The target is a tetratricopeptide repeat protein from Demerecviridae: MKASNLVALANIIETNASDYAVISITDNAIDGLTVVLERVDSGHVLTVQGDTLSELEQAIINGVQPF

We start from this antibody Fv, its heavy chain (HC) and light chain (LC) each numbered sequentially: VH: QVQLVQSGAEVKKPGSSVKVSCKASGGSFYLFEVGWVRQAPGQGLEWVGSVISVVGRTNYARKFQGRVTITADKSSNIAYMELTSLRFEDTAVYYCARDPPVKEGGYTSINNGLFGVWGQGTTVTVSS VL: QSALTQPPSASGSPGQSVTISCTGTYNDIGRYNYVSWYQQHAGKVPKLMIFEVSKRPSGVPDRFSGSKSGNTASLTVSGLQAEDEADYYCSSIRSTNYRVVFGGGTKLTVL

Predicted starting complex, target first:
């Protein structure tokens, strides 16, 4: 994964999931680009996957849970 | 393609314990929720518990709290469910299950309770 | 004592539509969009049909659709076919403790 894509992903997470910590980011042939987030106050675990940053952004937006 | 293969059927006496294994191939458990779901004869699906290894968290159904232990081993890619103090009503088929494969359908994987890949089931019979 | 209430049975004739309801509390259904539906043919393992209320995994026909209104989720099977005869289970995640809850199951009969 290119460094510029990692910076863009970090911005997506900060914008849409600021109360989640980044636990893991992996990019491999079996599981694809996979991001694991954990909400710092409740411990809600969100695993998102996508082929593009746009897909990841939408998956994060759809998966994060409000109070 | 992720496949889950479970250990064989067990016949146990009341008061004993059972440990069922679930091995993944074509994918891993570490980043995903691995859950255990049972089904007594003629009955519905019942969640026993889950593990999310990457965050070191387990969650168990209230009725099993205190007598179930669910683990997953990263290096072997095997998950386990151990149920102790067995009763006649624990007779059931026990399924392991994992989150669905991620490259299809644009999944958002919510690691609690989304079971897209199922093992074949392990029959546990508790009888005297 | 299933946390989610489903009708024990439902039926329809080939080509018709059938809707199966799944009712819980705000914390079981209403708050989050975690509702899933599973199909189980007799003697087979469950198969995921719907996730996140209304999304279909690849390979699931578009005649299977899901929705939610308030604390009630629904699975609709349109264009009913003989192979749709099976047990159907809803599930969700309880928002207060992240425990998984299942409905009691609905036996769908194709007449």
């Amino acid at each position: 994964m290119k460094a510029s894509n990692l910076v863009a992903l970090a911005n997506i997470i900060e914008t849409n999931a600021s109360d989640y910590a980044v636990i893991s980011i992996t990019d491999n042939a079996i599981d694809g680009l996979t991001v694991v987030l954990e909400r710092v106050d409740s411990g809600h675990v969100l695993t998102v996957q996508g082929d593009t940053l746009s897909e990841l952004e939408q998956a994060i937006i759809n998966g994060v849970q409000p109070f | 393609q992720v496949q889950l293969v479970q250990s064989g059927a067990e016949v146990k006496k009341p008061g004993s314990s059972v440990k069922v294994s679930c091995k993944a191939s074509g994918g891993s458990f570490y980043l995903f929720e691995v859950g255990w779901v049972r089904q007594a004869p003629g009955q519905g699906l019942e969640w026993v518990g889950s593990v999310i290894s990457v965050v070191g968290r387990t969650n168990y159904a209230r009725k099993f709290q205190g007598r179930v232990t669910i683990t997953a081993d990263k290096s072997s890619n095997i998950a386990y469910m151990e149920l102790t103090s067995l009763r006649f009503e624990d007779t059931a088929v026990y399924y392991c299950a994992r989150d669905p494969p991620v490259k299809e359908g644009g999944y958002t994987s919510i690691n609690n309770g989304l079971f897209g890949v199922w093992g074949q089931g392990t029959t546990v019979t508790v009888s005297s | 004592q299933s946390a989610l209430t489903q009708p024990p049975s439902a039926s329809g004739s080939p080509g018709q539509s059938v809707t199966i309801s799944c009712t819980g509390t705000y914390n079981d259904i209403g708050r989050y969009n975690y509702v899933s539906w599973y199909q189980q043919h007799a003697g087979k393992v469950p198969k995921l049909m719907i996730f996140e209320v209304s999304k279909r995994p690849s390979g699931v026909p578009d005649r299977f659709s899901g929705s939610k209104s308030g604390n009630t989720a629904s699975l609709t099977v349109s264009g009913l076919q003989a192979e749709d005869e099976a047990d159907y289970y809803c599930s969700s995640i309880r928002s207060t403790n992240y425990r998984v809850v299942f409905g009691g199951g609905t036996k769908l009969t194709v007449l």

Every structure and binding effect here is computed rather than measured, and may be mistaken.

## Charge at HC 103

We begin with glutamate in place of HC Lys103, which forms a salt bridge from CDR-H3 to target Asp51. This variant is predicted to bind worse than the starting design. Its pose is uncertain, but an acid facing an acid plausibly turns attraction into repulsion.

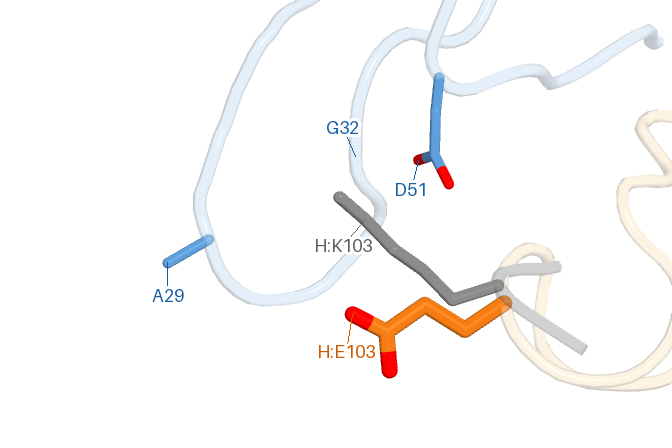
Glutamate in place of HC Lys103 near target Asp51, with the old side chain gray, the new one orange and the target blue. Dashes in these pictures mark polar contacts in a single prediction; the discussion ignores those that don't recur across predictions.

## A ring at HC 103

Now take tyrosine in place of HC Lys103, the same partner of target Asp51. Built into the starting design, the mutation loosens predicted binding. No reliable pose emerges, but since a neutral replacement also loses, the positive charge itself seems useful.

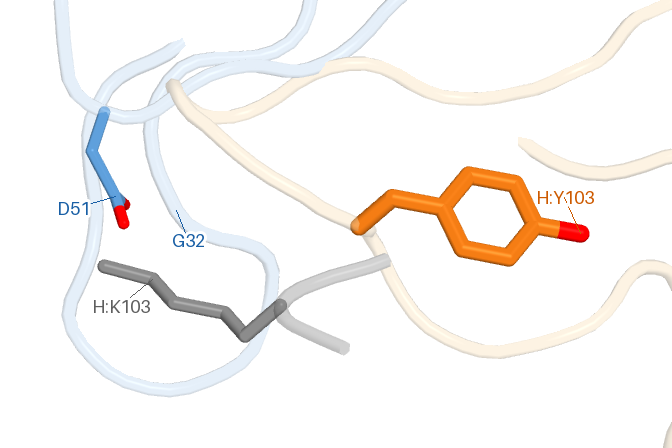
Tyrosine in place of HC Lys103, near target Gly32 and Asp51.

## HC 27, 28 and 107

Next come serine in place of HC Gly27, aspartate in place of HC Ser28 and leucine in place of HC Tyr107. The originals only graze target Ile30, Asp31 and Ala59, respectively. Against the starting design, this variant loses heavily on predicted affinity. Repulsion from target Asp31 could contribute, as could the missing ring, but we have no dependable pose and cannot separate the mutations.

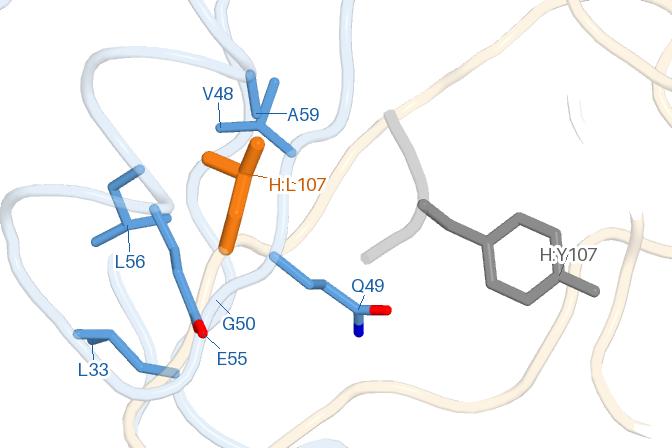
Leucine in place of HC Tyr107, near target Glu55 and Ala59.

## The base of CDR-H3

Consider serine in place of HC Arg98, which has no lasting contact with the target. The binder's modelled hold is weaker. Contacts don't explain this, and the new pose is unresolved; perhaps arginine supports the loop.

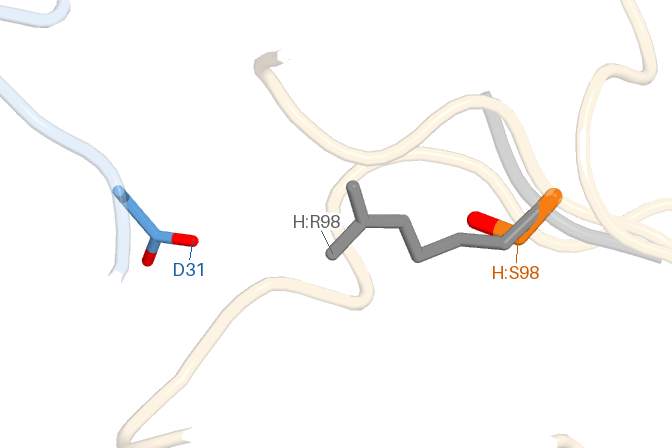
Serine in place of HC Arg98, with target Asp31.

## LC 34

In CDR-L1 we have valine in place of LC Tyr34, which hydrogen-bonds to target His44 and rests against target Gln65. The mutation reduces predicted binding. We can't place the valine confidently, but it is short and has no hydroxyl, so it probably forfeits those interactions.

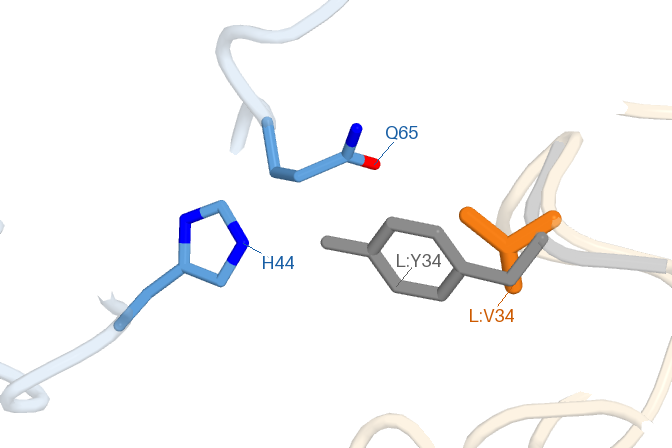
Valine in place of LC Tyr34, near target His44 and Gln65.

## HC 101 and 103

Here we have leucine in place of HC Pro101, which brushes target Gln49, and threonine in place of HC Lys103, the partner of target Asp51. This variant is one to drop, with worse computed binding. Its pose is unclear. Losing the salt bridge would fit the earlier results, though the proline may matter too.

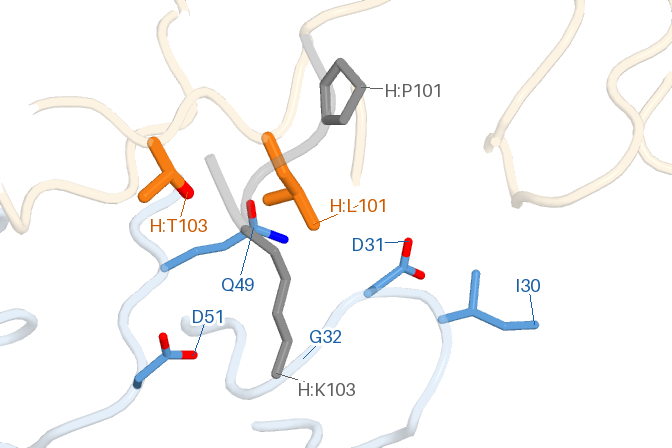
Leucine and threonine in place of HC Pro101 and Lys103, near target Gln49 and Asp51.

## HC 26 and 102 with LC 55

This variant has phenylalanine in place of HC Gly26, leucine in place of HC Val102 and glutamine in place of LC Lys55. The glycine has no stable target contact, the valine leans on target Gln49, and the lysine skims target Asn62. It is expected to bind worse, so we still keep the starting design. Added bulk may be responsible, but without a trustworthy pose that is a guess.

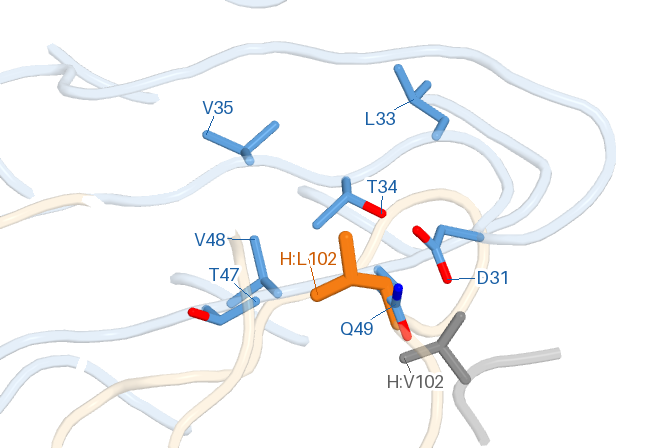
Leucine in place of HC Val102, near target Thr47 and Gln49.

## LC 94

Now try tyrosine in place of LC Arg94, a CDR-L3 residue with no regular target partner. This mutation tightens predicted binding, giving us a new best design so far. The tyrosine makes no steady contact either, so the effect may be indirect, through loop shape or reduced positive charge.

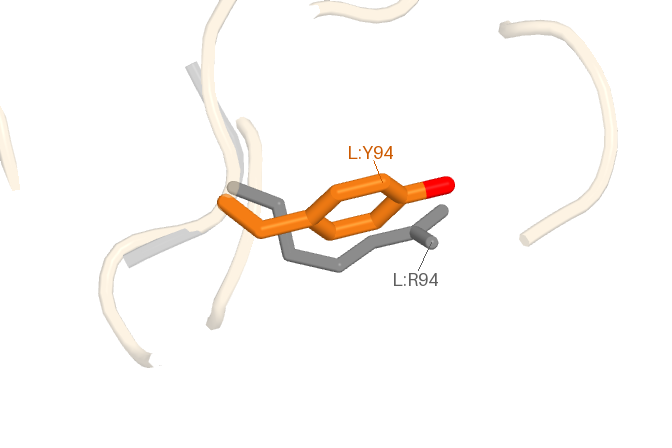
Tyrosine in place of LC Arg94, with no target residue near enough to show.

## HC 28 and 32

In CDR-H1 come isoleucine in place of HC Ser28 and alanine in place of HC Phe32. At this stage the serine hydrogen-bonds to target Asp31, and the ring lies against target Thr47 and Gln49. Against the best design so far, the variant loses badly on predicted affinity. No firm pose results, but isoleucine lacks the hydroxyl and alanine the ring, and either loss could be costly.

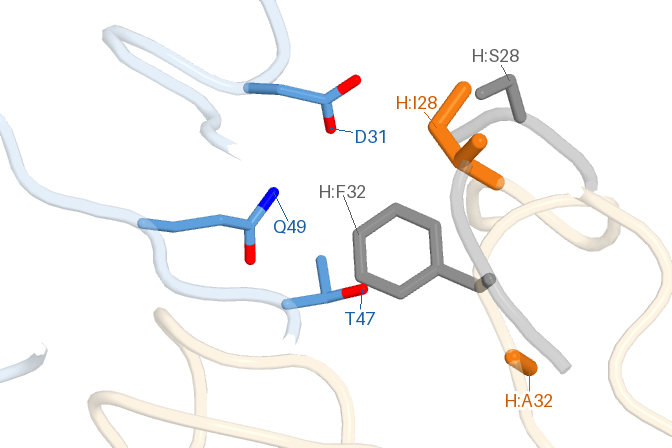
Isoleucine and alanine in place of HC Ser28 and Phe32, near target Asp31, Thr47 and Gln49.

## HC 100 and 109

Back in CDR-H3, we have isoleucine in place of HC Pro100, which lacks a steady target contact, and valine in place of HC Ser109, which just reaches target Leu46. The predicted hold is far stronger, and both mutations carry forward.

The valine sits against target Ala59, while the isoleucine finds no lasting partner. Elsewhere, HC Asn111 gains a hydrogen bond to target His44, and the LC gains packing on target Pro66 and Ser42, as some HC packing on target Thr34, Thr47 and Gln49 disappears. A small hydrophobic group plausibly suits the target's helix, though removing proline may also reshape the loop.

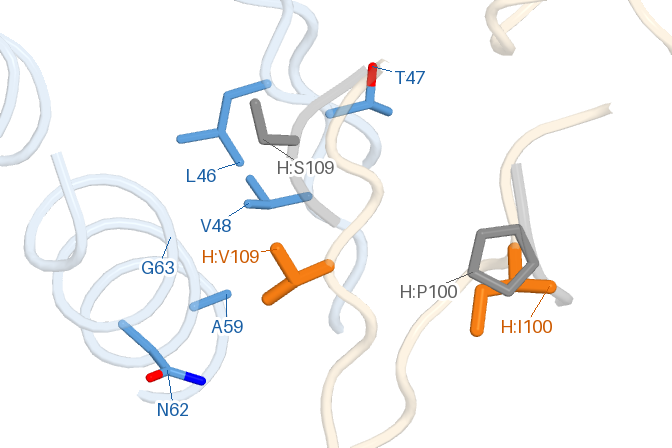
Isoleucine and valine in place of HC Pro100 and Ser109, with target Leu46, Val48 and Ala59.

## HC 54 with LC 32 and 55

Next are isoleucine in place of HC Val54, lysine in place of LC Tyr32 and isoleucine in place of LC Lys55. The valine touches target Val36, the tyrosine meets target Ser42 and Phe67, and the old lysine grazes target Asn62. Together, the mutations sharply reduce modelled binding.

HC Ile54 still touches target Val36, LC Ile55 has no stable partner, and LC Lys32 lies along target Phe67 and hydrogen-bonds to its backbone. Trading a ring for a positive charge near target Arg39 is one possible cause.

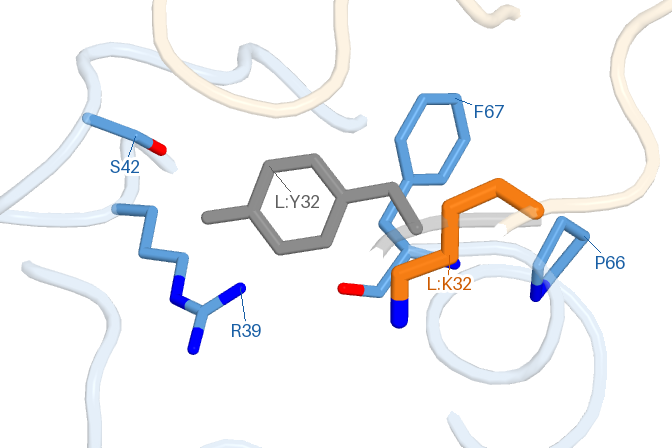
Lysine in place of LC Tyr32, near target Arg39, Ser42 and Phe67.

## HC 54 and 57 with LC 32

Now take threonine in place of HC Val54, lysine in place of HC Arg57 and phenylalanine in place of LC Tyr32. The valine and tyrosine have the contacts we just saw; the arginine pairs with target Glu38 and rests on target Gly43. This variant is a keeper, predicted to bind better, and becomes the best design so far.

The lysine keeps the salt bridge and packs against target Glu38, while the threonine only brushes target Ile23 and Val36. The phenylalanine lies against target Arg39 and Phe67, and LC Ile93 gains contact with target His44. A ring probably suits that arginine and aromatic patch, but the mutations share the credit.

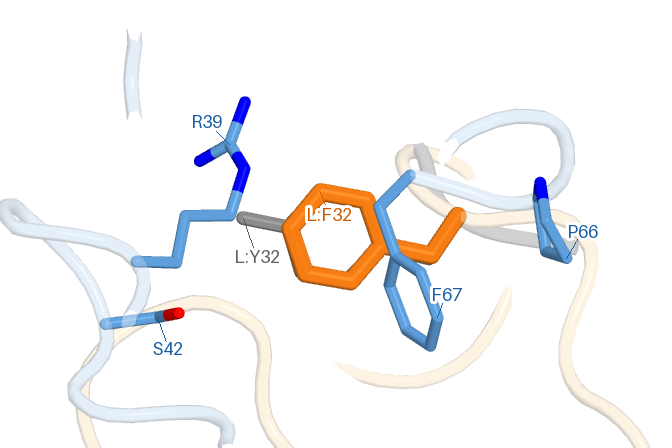
Phenylalanine in place of LC Tyr32, near target Arg39 and Phe67.

## HC 52 with LC 31 and 93

This variant has tryptophan in place of HC Ile52, asparagine in place of LC Arg31 and methionine in place of LC Ile93. HC Ile52 touches target Val45, the arginine bridges to target Asp41 despite nearby target Arg39, and LC Ile93 meets target His44 and Phe67. It is predicted to bind worse.

Tryptophan retains its partner, methionine keeps only target His44, and asparagine makes no lasting contact. HC Asn111 also loses a hydrogen bond to the target Gly63 backbone. These losses may outweigh any relief from repulsion.

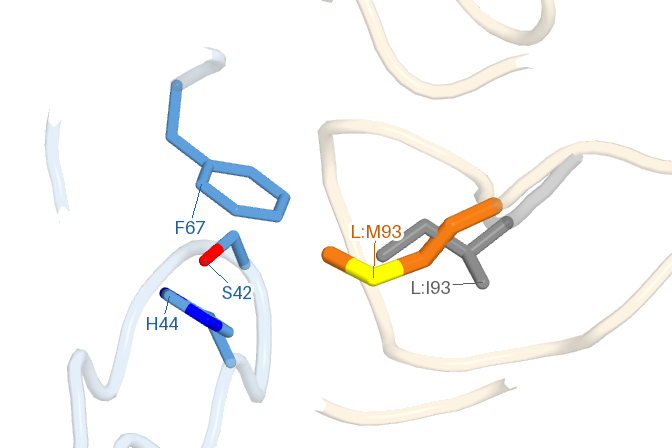
Methionine in place of LC Ile93, near target His44 and Phe67.

## HC 110 and 111

Consider glycine in place of HC Ile110 and valine in place of HC Asn111. The isoleucine packs against target Thr47 and pairs with its backbone; the asparagine bonds to target Gly63 and touches target Phe67. The mutations greatly loosen predicted binding.

Backbone pairing and the contact with target Phe67 survive, but the isoleucine's packing and the asparagine's hydrogen bond vanish. Glycine may also leave the loop too flexible.

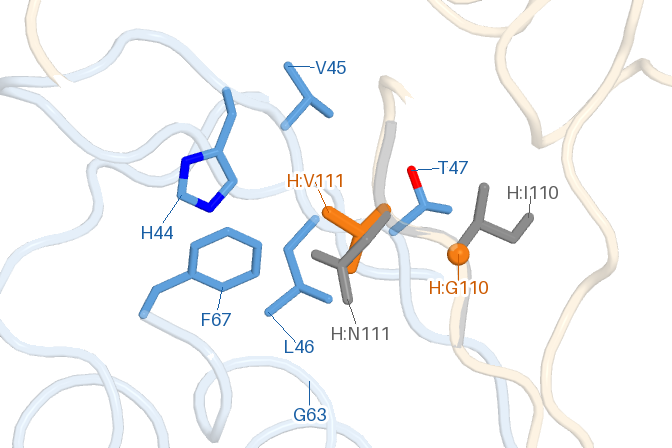
Glycine and valine in place of HC Ile110 and Asn111, near target Thr47, Gly63 and Phe67.

## HC 52 and 108

Tryptophan in place of HC Ile52 returns, now with asparagine in place of HC Thr108. The originals contact target Val45 and the target Gln49 backbone, respectively. Against the best design so far, this variant loses by a wide margin on computed affinity.

Those contacts persist, so they explain little. HC Asn111 again loses its bond to target Gly63, hinting that the bulky tryptophan shifts the fit, though it is never tested alone.

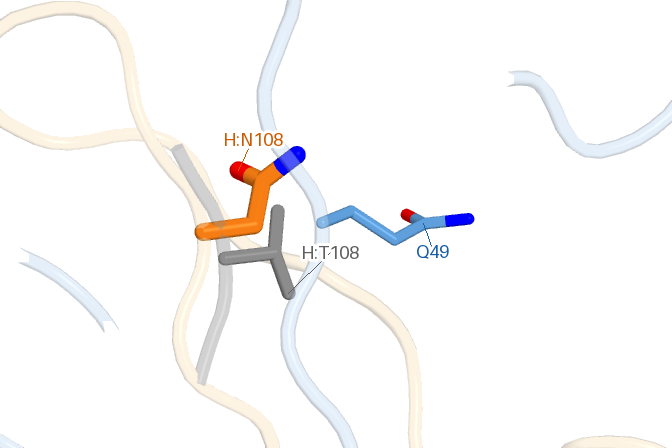
Asparagine in place of HC Thr108, beside target Gln49.

## HC 109 with LC 95

Here we have asparagine in place of HC Val109, which sits on target Ala59, and tyrosine in place of LC Ser95, which skims target Ser42. The modelled hold is much weaker.

The tyrosine likewise only skims its neighbor, and the asparagine makes just glancing contacts. HC Asn111 and Asn112 lose hydrogen bonds to the target backbone, and LC Arg31 loses its salt bridge. A polar amide may be a poor match for the valine's hydrophobic site.

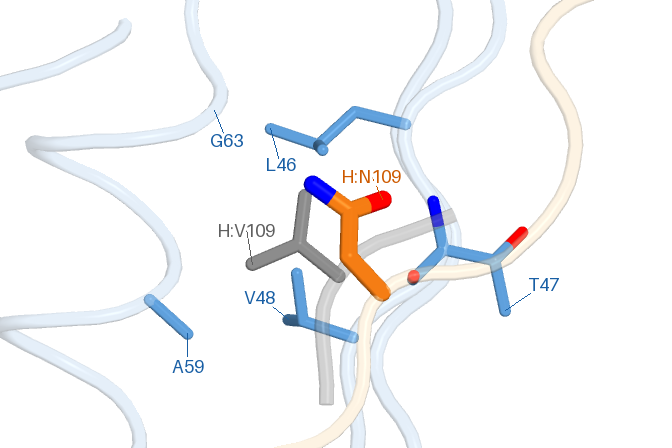
Asparagine in place of HC Val109, near target Leu46, Val48 and Ala59.

## HC 105 and 109 with LC 93

Now take serine in place of HC Gly105, leucine in place of HC Val109 and glycine in place of LC Ile93. The original glycine grazes target Glu55, the valine meets target Ala59, and the isoleucine touches target His44 and Phe67. These mutations reduce predicted binding substantially.

Leucine reaches target Val48, Ala59, Asn62 and Gly63, yet HC Asn111 and Asn112 lose their bonds to the target backbone. The other new residues have no steady partners. Leucine may wedge the loop away, or the lost LC packing may be the cost.

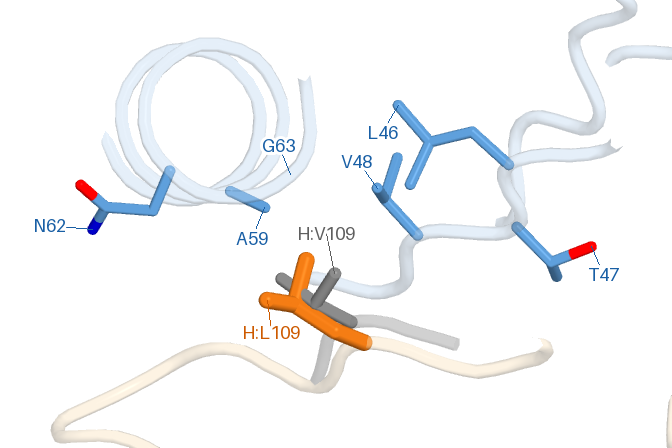
Leucine in place of HC Val109, near target Val48, Ala59, Asn62 and Gly63.

## What this target wants

The best design overall carries HC Thr54, Lys57, Ile100 and Val109 with LC Phe32 and Tyr94, and is predicted to bind far better than the start: VH: QVQLVQSGAEVKKPGSSVKVSCKASGGSFYLFEVGWVRQAPGQGLEWVGSVISTVGKTNYARKFQGRVTITADKSSNIAYMELTSLRFEDTAVYYCARDIPVKEGGYTVINNGLFGVWGQGTTVTVSS VL: QSALTQPPSASGSPGQSVTISCTGTYNDIGRFNYVSWYQQHAGKVPKLMIFEVSKRPSGVPDRFSGSKSGNTASLTVSGLQAEDEADYYCSSIYSTNYRVVFGGGTKLTVL

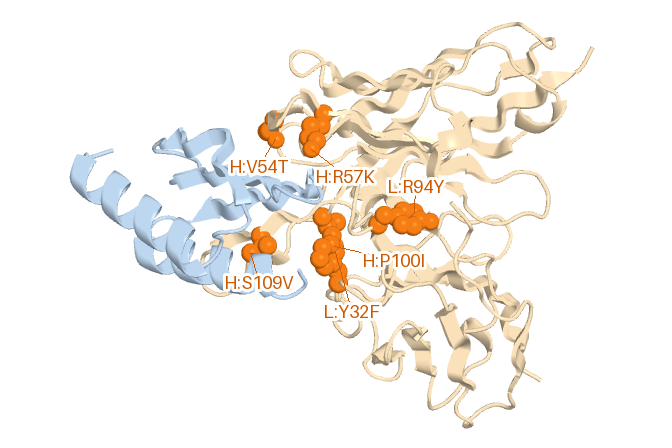
The final complex, with the target pale blue, the binder pale orange and the mutated side chains as orange spheres.

The predictions favor a CDR-H3 that runs along the target's strand, with HC Thr108 and Ile110 pairing backbone to backbone with target Gln49 and Thr47. They favor a compact hydrophobic residue at HC 109, asparagines at HC 111 and 112 bonding to target Gly63 and Val45, and tyrosine at HC 107 against the target's helix.

Around that core, the favored design sets aliphatic HC Ile52 and Val55 on target Val45, and positive charges at HC 57 and LC 31 opposite target Glu38 and Asp41. Rings at LC 32 and 34 join LC Ile93 around target Phe67.

The predictions argue against removing the LC Tyr34 ring or, at least in the starting design, replacing HC Arg98 or Lys103. More tentatively, since these mutations come in groups, they discourage tryptophan at HC 52, lysine at LC 32, a polar or larger residue at HC 109, and changes that cost CDR-H3 its hydrogen bonds to the target backbone.